# Designing a nanobody against 7,8-dihydroneopterin aldolase

The target is 7,8-dihydroneopterin aldolase, a folate biosynthesis enzyme from Gammaproteobacteria. The site is largely helical, mixing hydrophobic and charged side chains.

Target sequence: MDSILIEGLEVDTIIGVHEHERNNRQPVVIDLELSVDITAAAQSDNLGDTVSYGDIARAVTALVEESRYQLVETLAERIATMVLADFDVEGVRVKVAKPAAVPNARTVAVSIERSA

Starting nanobody: QVQLQESGGGLVQPGGSLRLSCAASGSVSSIMIMGWYRQPPGKQREWVATIGSSGKAYYADSVKGRFAISRDNAKNTVYLQMNDLKPEDTAVYYCNARTDDDTSWGQGTQVTVSS

Predicted complex (target, then binder):
């Protein structure tokens, strides 16, 4: 299956279980891999024959910015659910990273894959 | 549970304007975001705009600059002001509301842009 990648969406949100996390926004980094068949768009060169990855990025940003989940697993699941329900994609892989979660790690992330 | 009711659709000429309303009732304190979607004839439903509790708004590229989403928290109502309407804006417009664990949809209101 062909895919479209949206990488490095940085959004400030409330995420985590610790008291300082409940009260202070922190950045998360979101990567999306959208499973879509690009054949029609590639043959026609028509915008109407492709999924709007810009719209998906903005809709995901809106959801994440307003969310207050404790677990990155939950946030990832809710992102996947929205993308599959609201946009015409066959599947999505969602990665949600907390870059500052472990001091001696570059980042800590969850990655999930869901299909329509 | 959140219940949604849209209104304000109708027939308008190209270049005209309409204002859609979406009133929320029920468990309204649990709403994180509200949005507008549309389903053009013979096409899949597509995202139009989203507004958060702070009033920050996001738009699809196809409507940016022509449509404005706004929110009246006291009335639990979201509006979509549609200006400079074009025939391609013809669709059934749906409101939705997202809570922590659920999404509620309205029944839709028809907007027809025809000369």
């Amino acid at each position: 299956m062909d895919s479209i990648l949206i990488e490095g969406l940085e959004v400030d949100t409330i995420i985590g279980v610790h008291e300082h996390e409940r009260n202070n926004r922190q950045p998360v980094v979101i990567d999306l891999e959208l499973s879509v068949d690009i054949t029609a768009a590639a043959q026609s060169d028509n915008l109407g024959d492709t999924v709007s990855y810009g719209d998906i990025a903005r809709a995901v940003t809106a959801l994440v910015e307003e969310s207050r989940y404790q677990l990155v697993e939950t946030l990832a699941e809710r992102i996947a659910t929205m993308v599959l329900a609201d946009f015409d994609v066959e599947g999505v892989r969602v990665k949600v990273a907390k870059p500052a979660a472990v001091p001696n790690a570059r980042t800590v992330a969850v990655s999930i894959e869901r299909s329509a | 549970q959140v219940q949604l009711q849209e209104s304000g659709g109708g027939l308008v000429q190209p270049g005209g304007s309409l204002r859609l309303s979406c009133a929320a009732s029920g468990s309204v304190s649990s709403i994180m975001i509200m949005g507008w979607y549309r389903q053009p004839p013979g096409k899949q439903r597509e995202w139009v705009a989203t507004i958060g509790s702070s009033g920050k708004a996001y738009y699809a590229d196809s409507v940016k600059g022509r449509f404005a989403i706004s929110r009246d928290n006291a009335k639990n109502t979201v509006y979509l002001q549609m200006n400079d309407l074009k025939p391609e804006d013809t669709a059934v417009y749906y409101c939705n509301a997202r809570t922590d664990d659920d999404t509620s949809w309205g029944q839709g209101t028809q907007v027809t842009v025809s000369s």

Numbering is sequential along each chain and follows no antibody scheme. All structures and outcomes here come from prediction, not measurement.

## I33L + S53Y + S54G

Problem: In CDR1, I33 packs against target L63 and E66. In CDR2, S53 hydrogen-bonds to E66, which S54 only grazes. How does this mutant compare with the start?

Solution: It outperforms the start in silico and becomes the current lead. L33 keeps the packing, while Y53 loses the hydrogen bonds. The gain may be indirect: binder M32 now meets target E66 and S67, and binder Y58 hydrogen-bonds to E66.

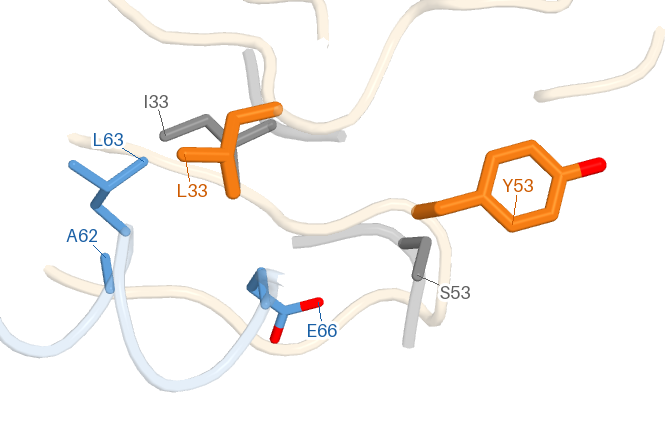
I33L and S53Y, with old side chains gray, new ones orange, and target A62, L63 and E66 blue. In every panel, a dashed line is a polar contact in that particular model; the text goes by what most predictions agree on, which may be fewer bonds.

## G52D + Y59D + R98K + D101R

Problem: In CDR2, G52 grazes target E66, and Y59's backbone hydrogen-bonds to target R58. In CDR3, R98 packs against target M82 and salt-bridges D86, while D101 brushes target R78. What follows?

Solution: The mutant is computed to be highly unfavorable, with no reliable pose. Aspartate near the acidic target E66 is one possible cause.

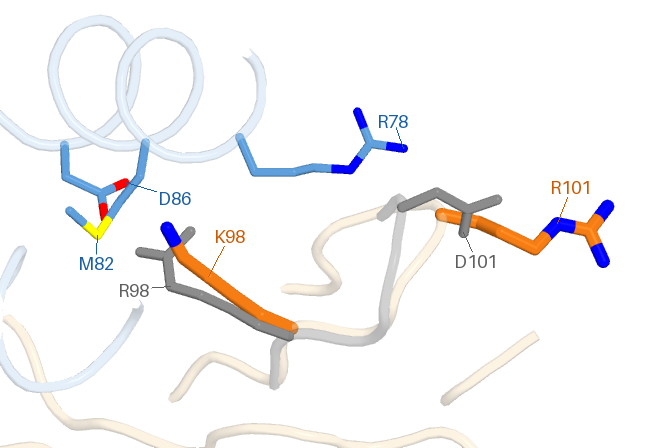
R98K and D101R, overlaid on the earlier pose, with target R78, M82 and D86.

## M32R + L33K + G52K + R98Y

Problem: Binder M32, L33 and G52 surround target E66, and R98 pairs with target D86. What does moving positive charge toward E66 do?

Solution: Binding is far less likely, by the model, and the placement is uncertain. Lysine may suit the hydrophobic target L63 poorly, and tyrosine cannot form a salt bridge.

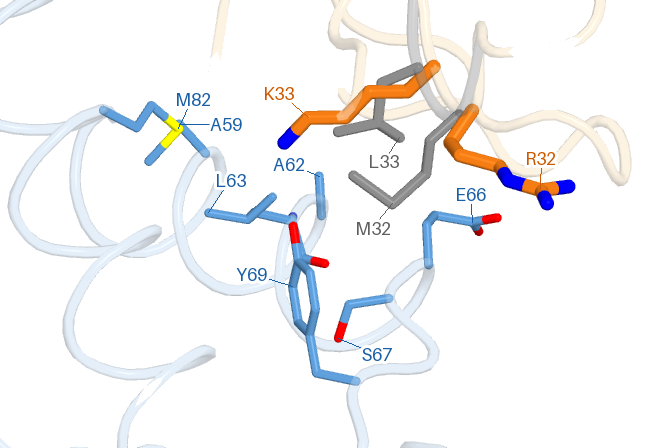
M32R and L33K, overlaid on the earlier pose, with target L63, E66 and S67.

## G52A + Y58D

Problem: G52 skims target E66, while CDR2's Y58 rests on target A62 and hydrogen-bonds to E65 and E66. How does this pair fare?

Solution: It underperforms badly in silico, without a dependable pose. Replacing a ring with an acid beside two glutamates probably hurts, though alanine may also crowd position 52.

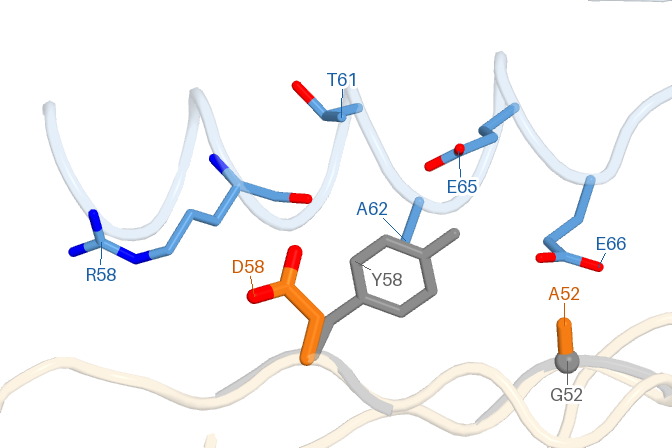
Y58D and G52A, overlaid on the earlier pose, with target A62, E65 and E66.

## T50S + R98K + D100E

Problem: CDR2's T50 touches target A62, R98 bridges to target D86, and the backbone of CDR3's D100 hydrogen-bonds to target Y69 and R78. What do conservative substitutions do?

Solution: They are expected to reduce affinity sharply, and no clear pose emerges. Lysine keeps the charge but may lack arginine's reach.

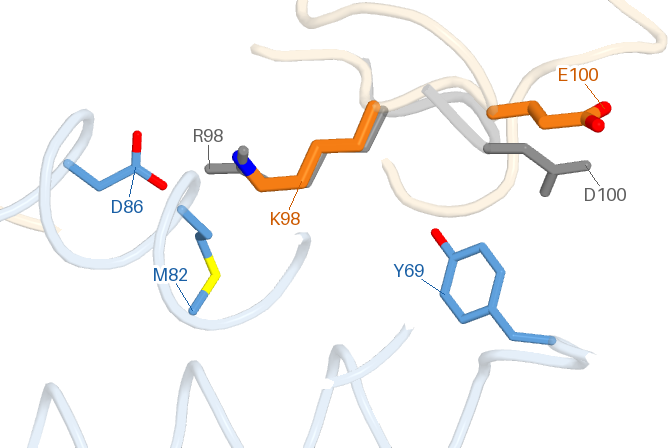
R98K and D100E, overlaid on the earlier pose, with target Y69, M82 and D86.

## M32I + L33F + R98Y

Problem: M32 contacts target E66 and S67, L33 target L63 and E66, and R98 target M82 and D86. How do branched and aromatic replacements compare?

Solution: The model rates binding much less likely and cannot place the nanobody confidently. Bulk at 33 or the lost charge at 98 could be responsible.

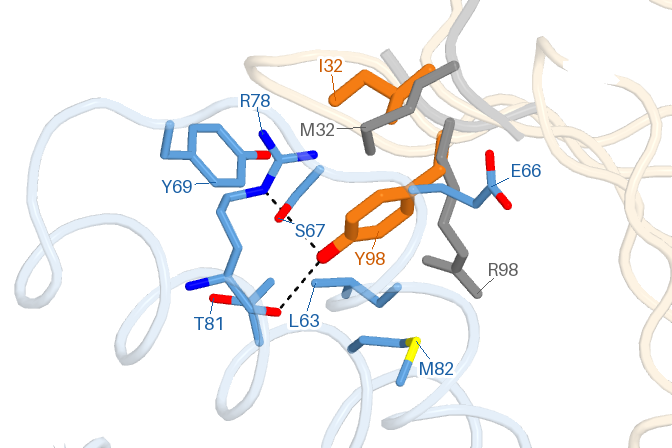
R98Y and M32I with target E66, S67 and M82.

## R98W + D100F

Problem: R98 pairs with target D86, and D100's backbone holds target Y69 and R78. What if both become aromatic?

Solution: The mutant underperforms in silico. W98 packs against target L63, R78 and M82, and F100 keeps the backbone bonds while leaning on Y69. The added packing apparently cannot repay the lost salt bridge and binder M32's lost contact with target E66.

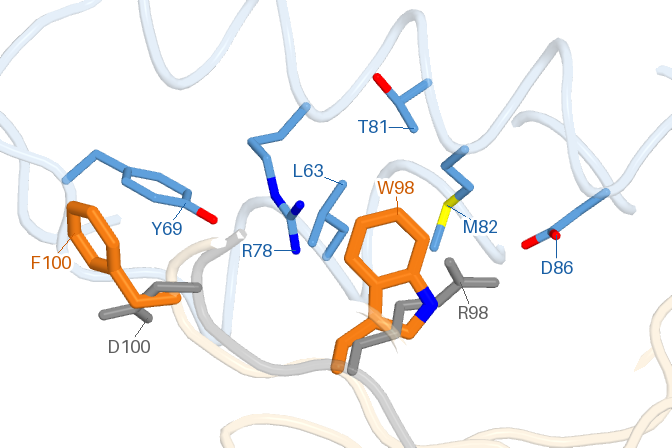
R98W and D100F with target L63, Y69, R78, M82 and D86.

## G52L + Y53V + R98K + D100A

Problem: G52 and Y53 graze target E66, R98 engages target D86, and D100 bonds to target Y69 and R78. What is the effect?

Solution: A large loss of affinity is expected, with no trustworthy pose. Crowding at 52 and a shorter cation at 98 are plausible causes.

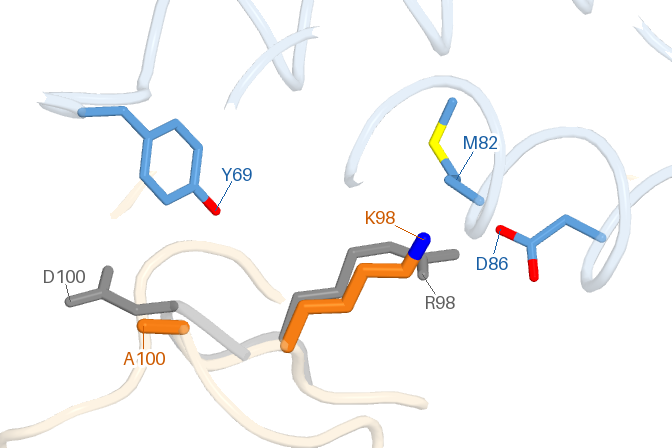
R98K and D100A, overlaid on the earlier pose, with target Y69, M82 and D86.

## Y59L + R98A + T99K + D101G

Problem: Y59 bonds to target R58, and R98 meets target M82 and D86. Binder T99 and D101 brush target Y69 and R78, respectively. How does the mutant do?

Solution: It is computed to be very unfavorable, and its pose is unresolved. Alanine at 98 presumably gives up both packing and charge pairing.

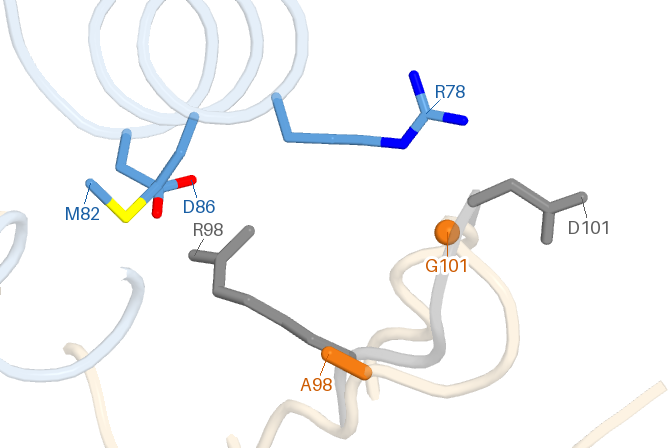
R98A and D101G, overlaid on the earlier pose, with target R78, M82 and D86.

## G52Y + Y53F + D101N

Problem: G52 and Y53 hardly reach target E66, and D101 hardly reaches target R78. What does changing them do?

Solution: The mutant greatly underperforms in silico, lacking a reliable pose. Every mutant replacing G52 shares this fate, suggesting a need for glycine's size or flexibility, though none isolates it.

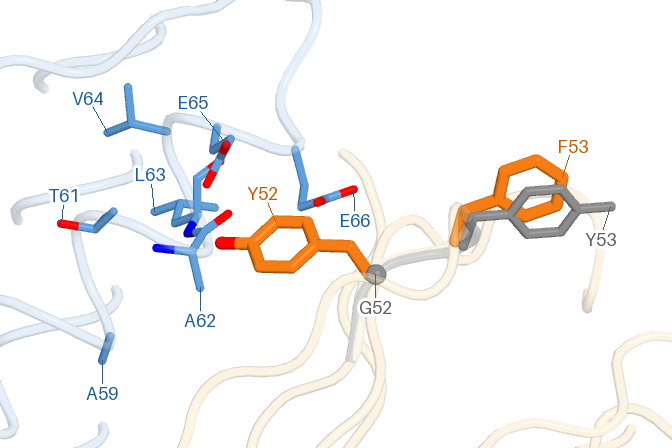
G52Y and Y53F, overlaid on the earlier pose, with target A62, E65 and E66.

## T50Y + Y53K + Y58F + D100A

Problem: T50 and Y58 touch target A62, Y58 hydrogen-bonds to target E65 and E66, Y53 grazes E66, and D100 holds target Y69 and R78. What results?

Solution: Predicted binding is about unchanged, so the current lead stays. Y50 reaches target A59 and binder D101 salt-bridges target R78, perhaps offsetting the hydrogen bonds lost at binder F58 and R45. A100 keeps both backbone bonds.

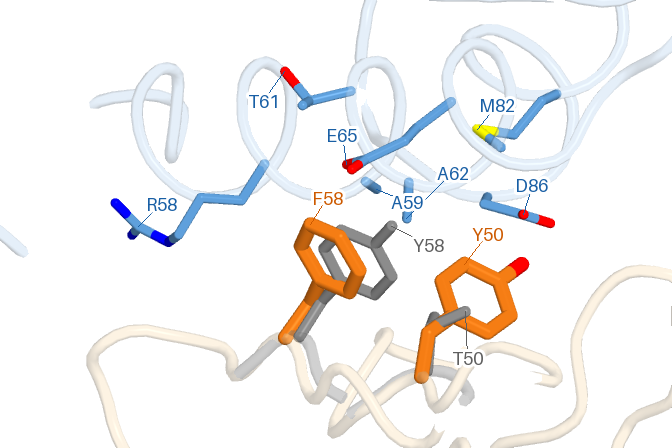
Y58F and T50Y with target A59, A62 and E65.

## Y53F + Y58E

Problem: Y53 skims target E66, while Y58 contacts target A62, E65 and E66. What comes of replacing both tyrosines?

Solution: Affinity is expected to fall steeply. F53 gains a backbone bond to target E66, but E58 loses the ring's contacts and sits near target E65, where repulsion is likely.

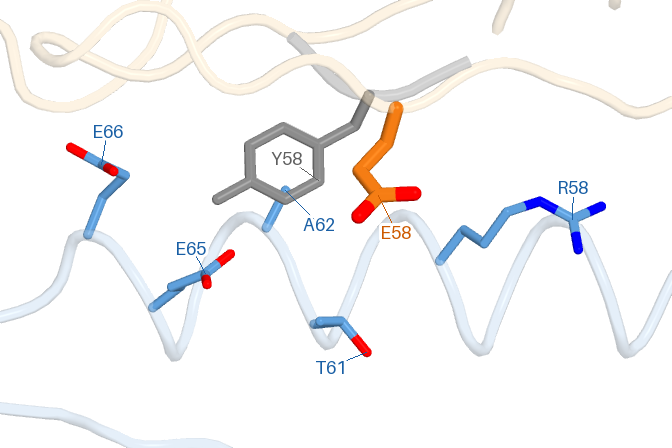
Y58E with target A62, E65 and E66.

## Y53F + Y58L + D100N

Problem: Y53 brushes target E66, Y58 covers target A62, and D100 bonds to target Y69 and R78. How do uncharged replacements fare?

Solution: By the model, this mutant is far less likely to bind and has no settled pose. Hydrophobicity alone may not replace a flat ring at 58.

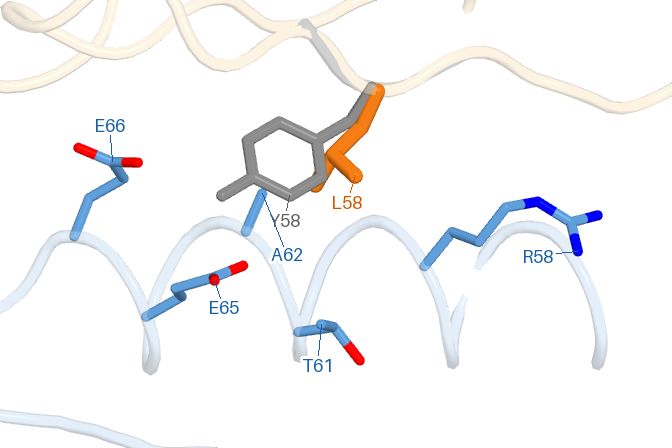
Y58L, overlaid on the earlier pose, with target T61, A62 and E65.

## Y58L + Y59W + R98T + D101A

Problem: Y58 rests on target A62, Y59 bonds to target R58, R98 pairs with target D86, and D101 grazes target R78. What happens?

Solution: The combination is computed to be strongly unfavorable, with uncertain placement. Losing both the ring at 58 and the arginine at 98 may explain it.

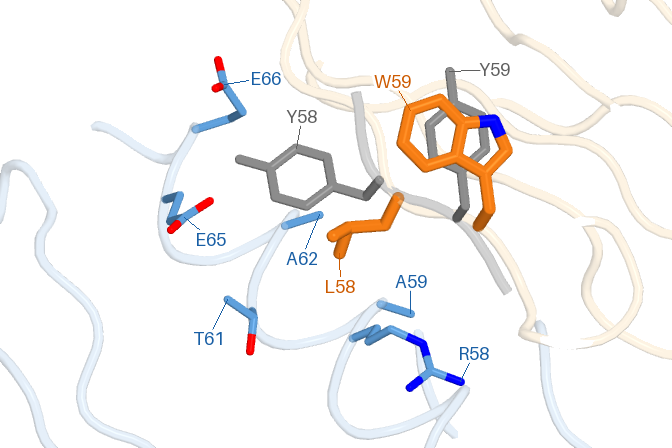
Y58L and Y59W with target R58, A62 and E65.

## L33I + Y53S + Y59E + D100E

Problem: Two positions revert and two become glutamate. L33 touches target L63 and E66, and Y53 grazes E66. Backbone bonds link Y59 to target R58, and D100 to target Y69 and R78. How does this compare?

Solution: The mutant is expected to enhance affinity and becomes the current lead. S53 again hydrogen-bonds to target E66, both glutamates keep the backbone bonds, and E100 packs against target Y69. Binder D101 salt-bridges target R78, while binder Y58 trades its E66 bond for packing against target R58. No single substitution can be credited.

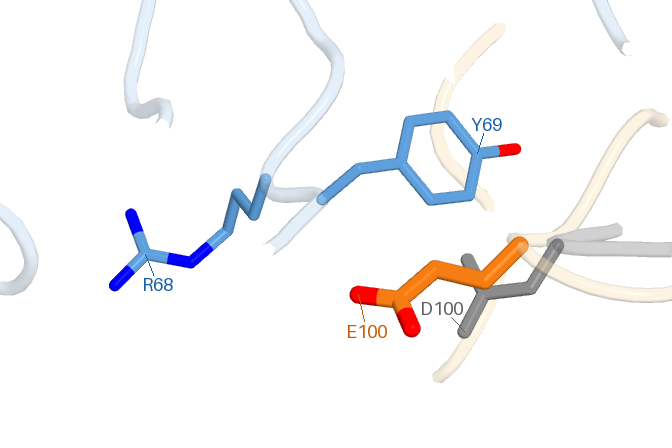
D100E with target R68 and Y69.

## Y58E + E100Q

Problem: Y58 now lies across target R58, T61, A62 and E65, and E100 contacts target Y69 and R78. What do these substitutions do?

Solution: The pair underperforms severely in silico. Q100 adds packing against target R68, but E58 retains only target R58, and binder D101 loses its salt bridge. The missing ring is again a likely cause.

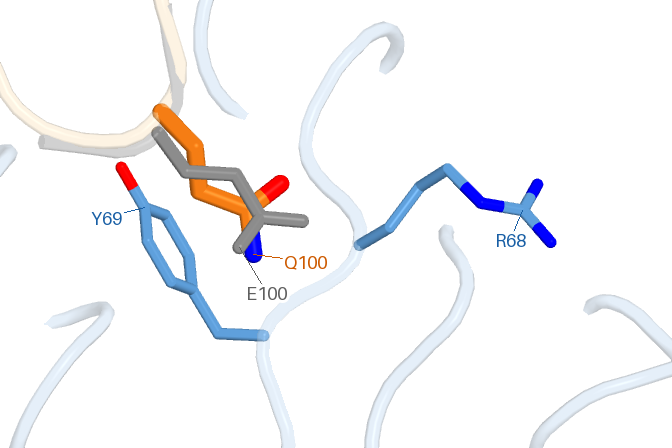
E100Q with target R68 and Y69.

## K56R + Y58F

Problem: CDR2's K56 salt-bridges target E65, to which Y58 hydrogen-bonds. What if lysine becomes arginine and the ring loses its hydroxyl?

Solution: The mutant is more likely to bind, by the model, and becomes the current lead. R56 keeps the bridge, and F58 still covers target R58, T61 and A62. The hydroxyl seems dispensable, but the contacts do not explain the gain.

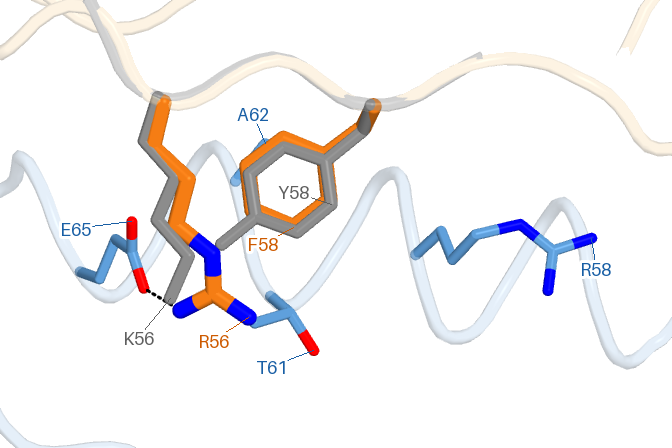
Y58F and K56R with target R58, T61, A62 and E65.

## I33R + R98I

Problem: I33 lies against target L63 and E66, and R98 against target M82 and D86. What does swapping them do?

Solution: The swap is computed to be highly unfavorable, with no credible pose. It probably puts charge against target L63 while depriving D86 of its salt bridge.

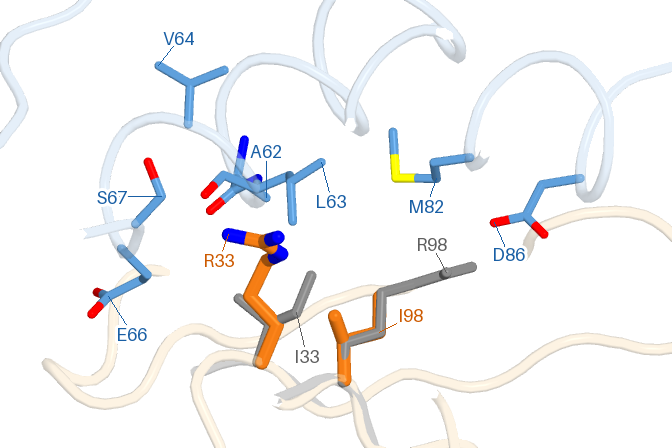
I33R and R98I, overlaid on the earlier pose, with target L63, E66, M82 and D86.

## S54G + K56R + Y58F + Y59E + D100E

The best design carries these substitutions and far outperforms the start in silico, with a confidently predicted interface.

Final nanobody: QVQLQESGGGLVQPGGSLRLSCAASGSVSSIMIMGWYRQPPGKQREWVATIGSGGRAFEADSVKGRFAISRDNAKNTVYLQMNDLKPEDTAVYYCNARTEDDTSWGQGTQVTVSS

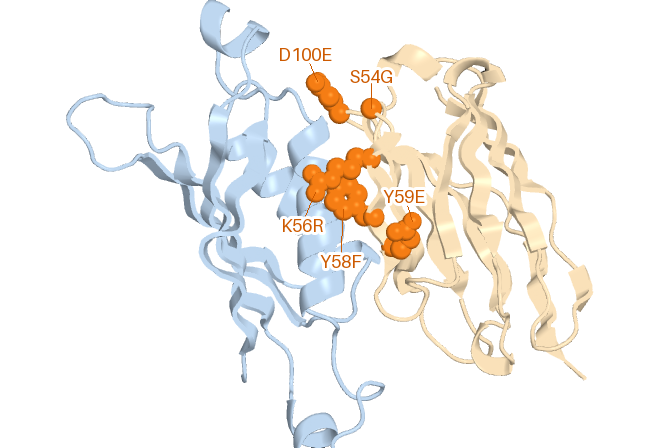
The final complex, with the target pale blue, the binder pale orange and substituted side chains as orange spheres.

The predictions favor an aromatic ring at binder position 58, over target R58, T61 and A62, and arginine at 98, against target M82 and D86. They also favor isoleucine or leucine at 33 beside target L63, glycine at 52, and a cation at 56 for target E65. Binder S53 hydrogen-bonds to target E66, and D101 pairs with target R78. Positions 59 and 100 bond through their backbones and accept glutamate. The unchanged framework contributes too, with Y37 on target D86 and W47 on target D55, R58, A59 and F87.

The predictions disfavor acids or leucine at 58, cations or a ring at 33, and every tested replacement of G52 or R98, even lysine for arginine. Because substitutions always come in groups, each preference remains an inference.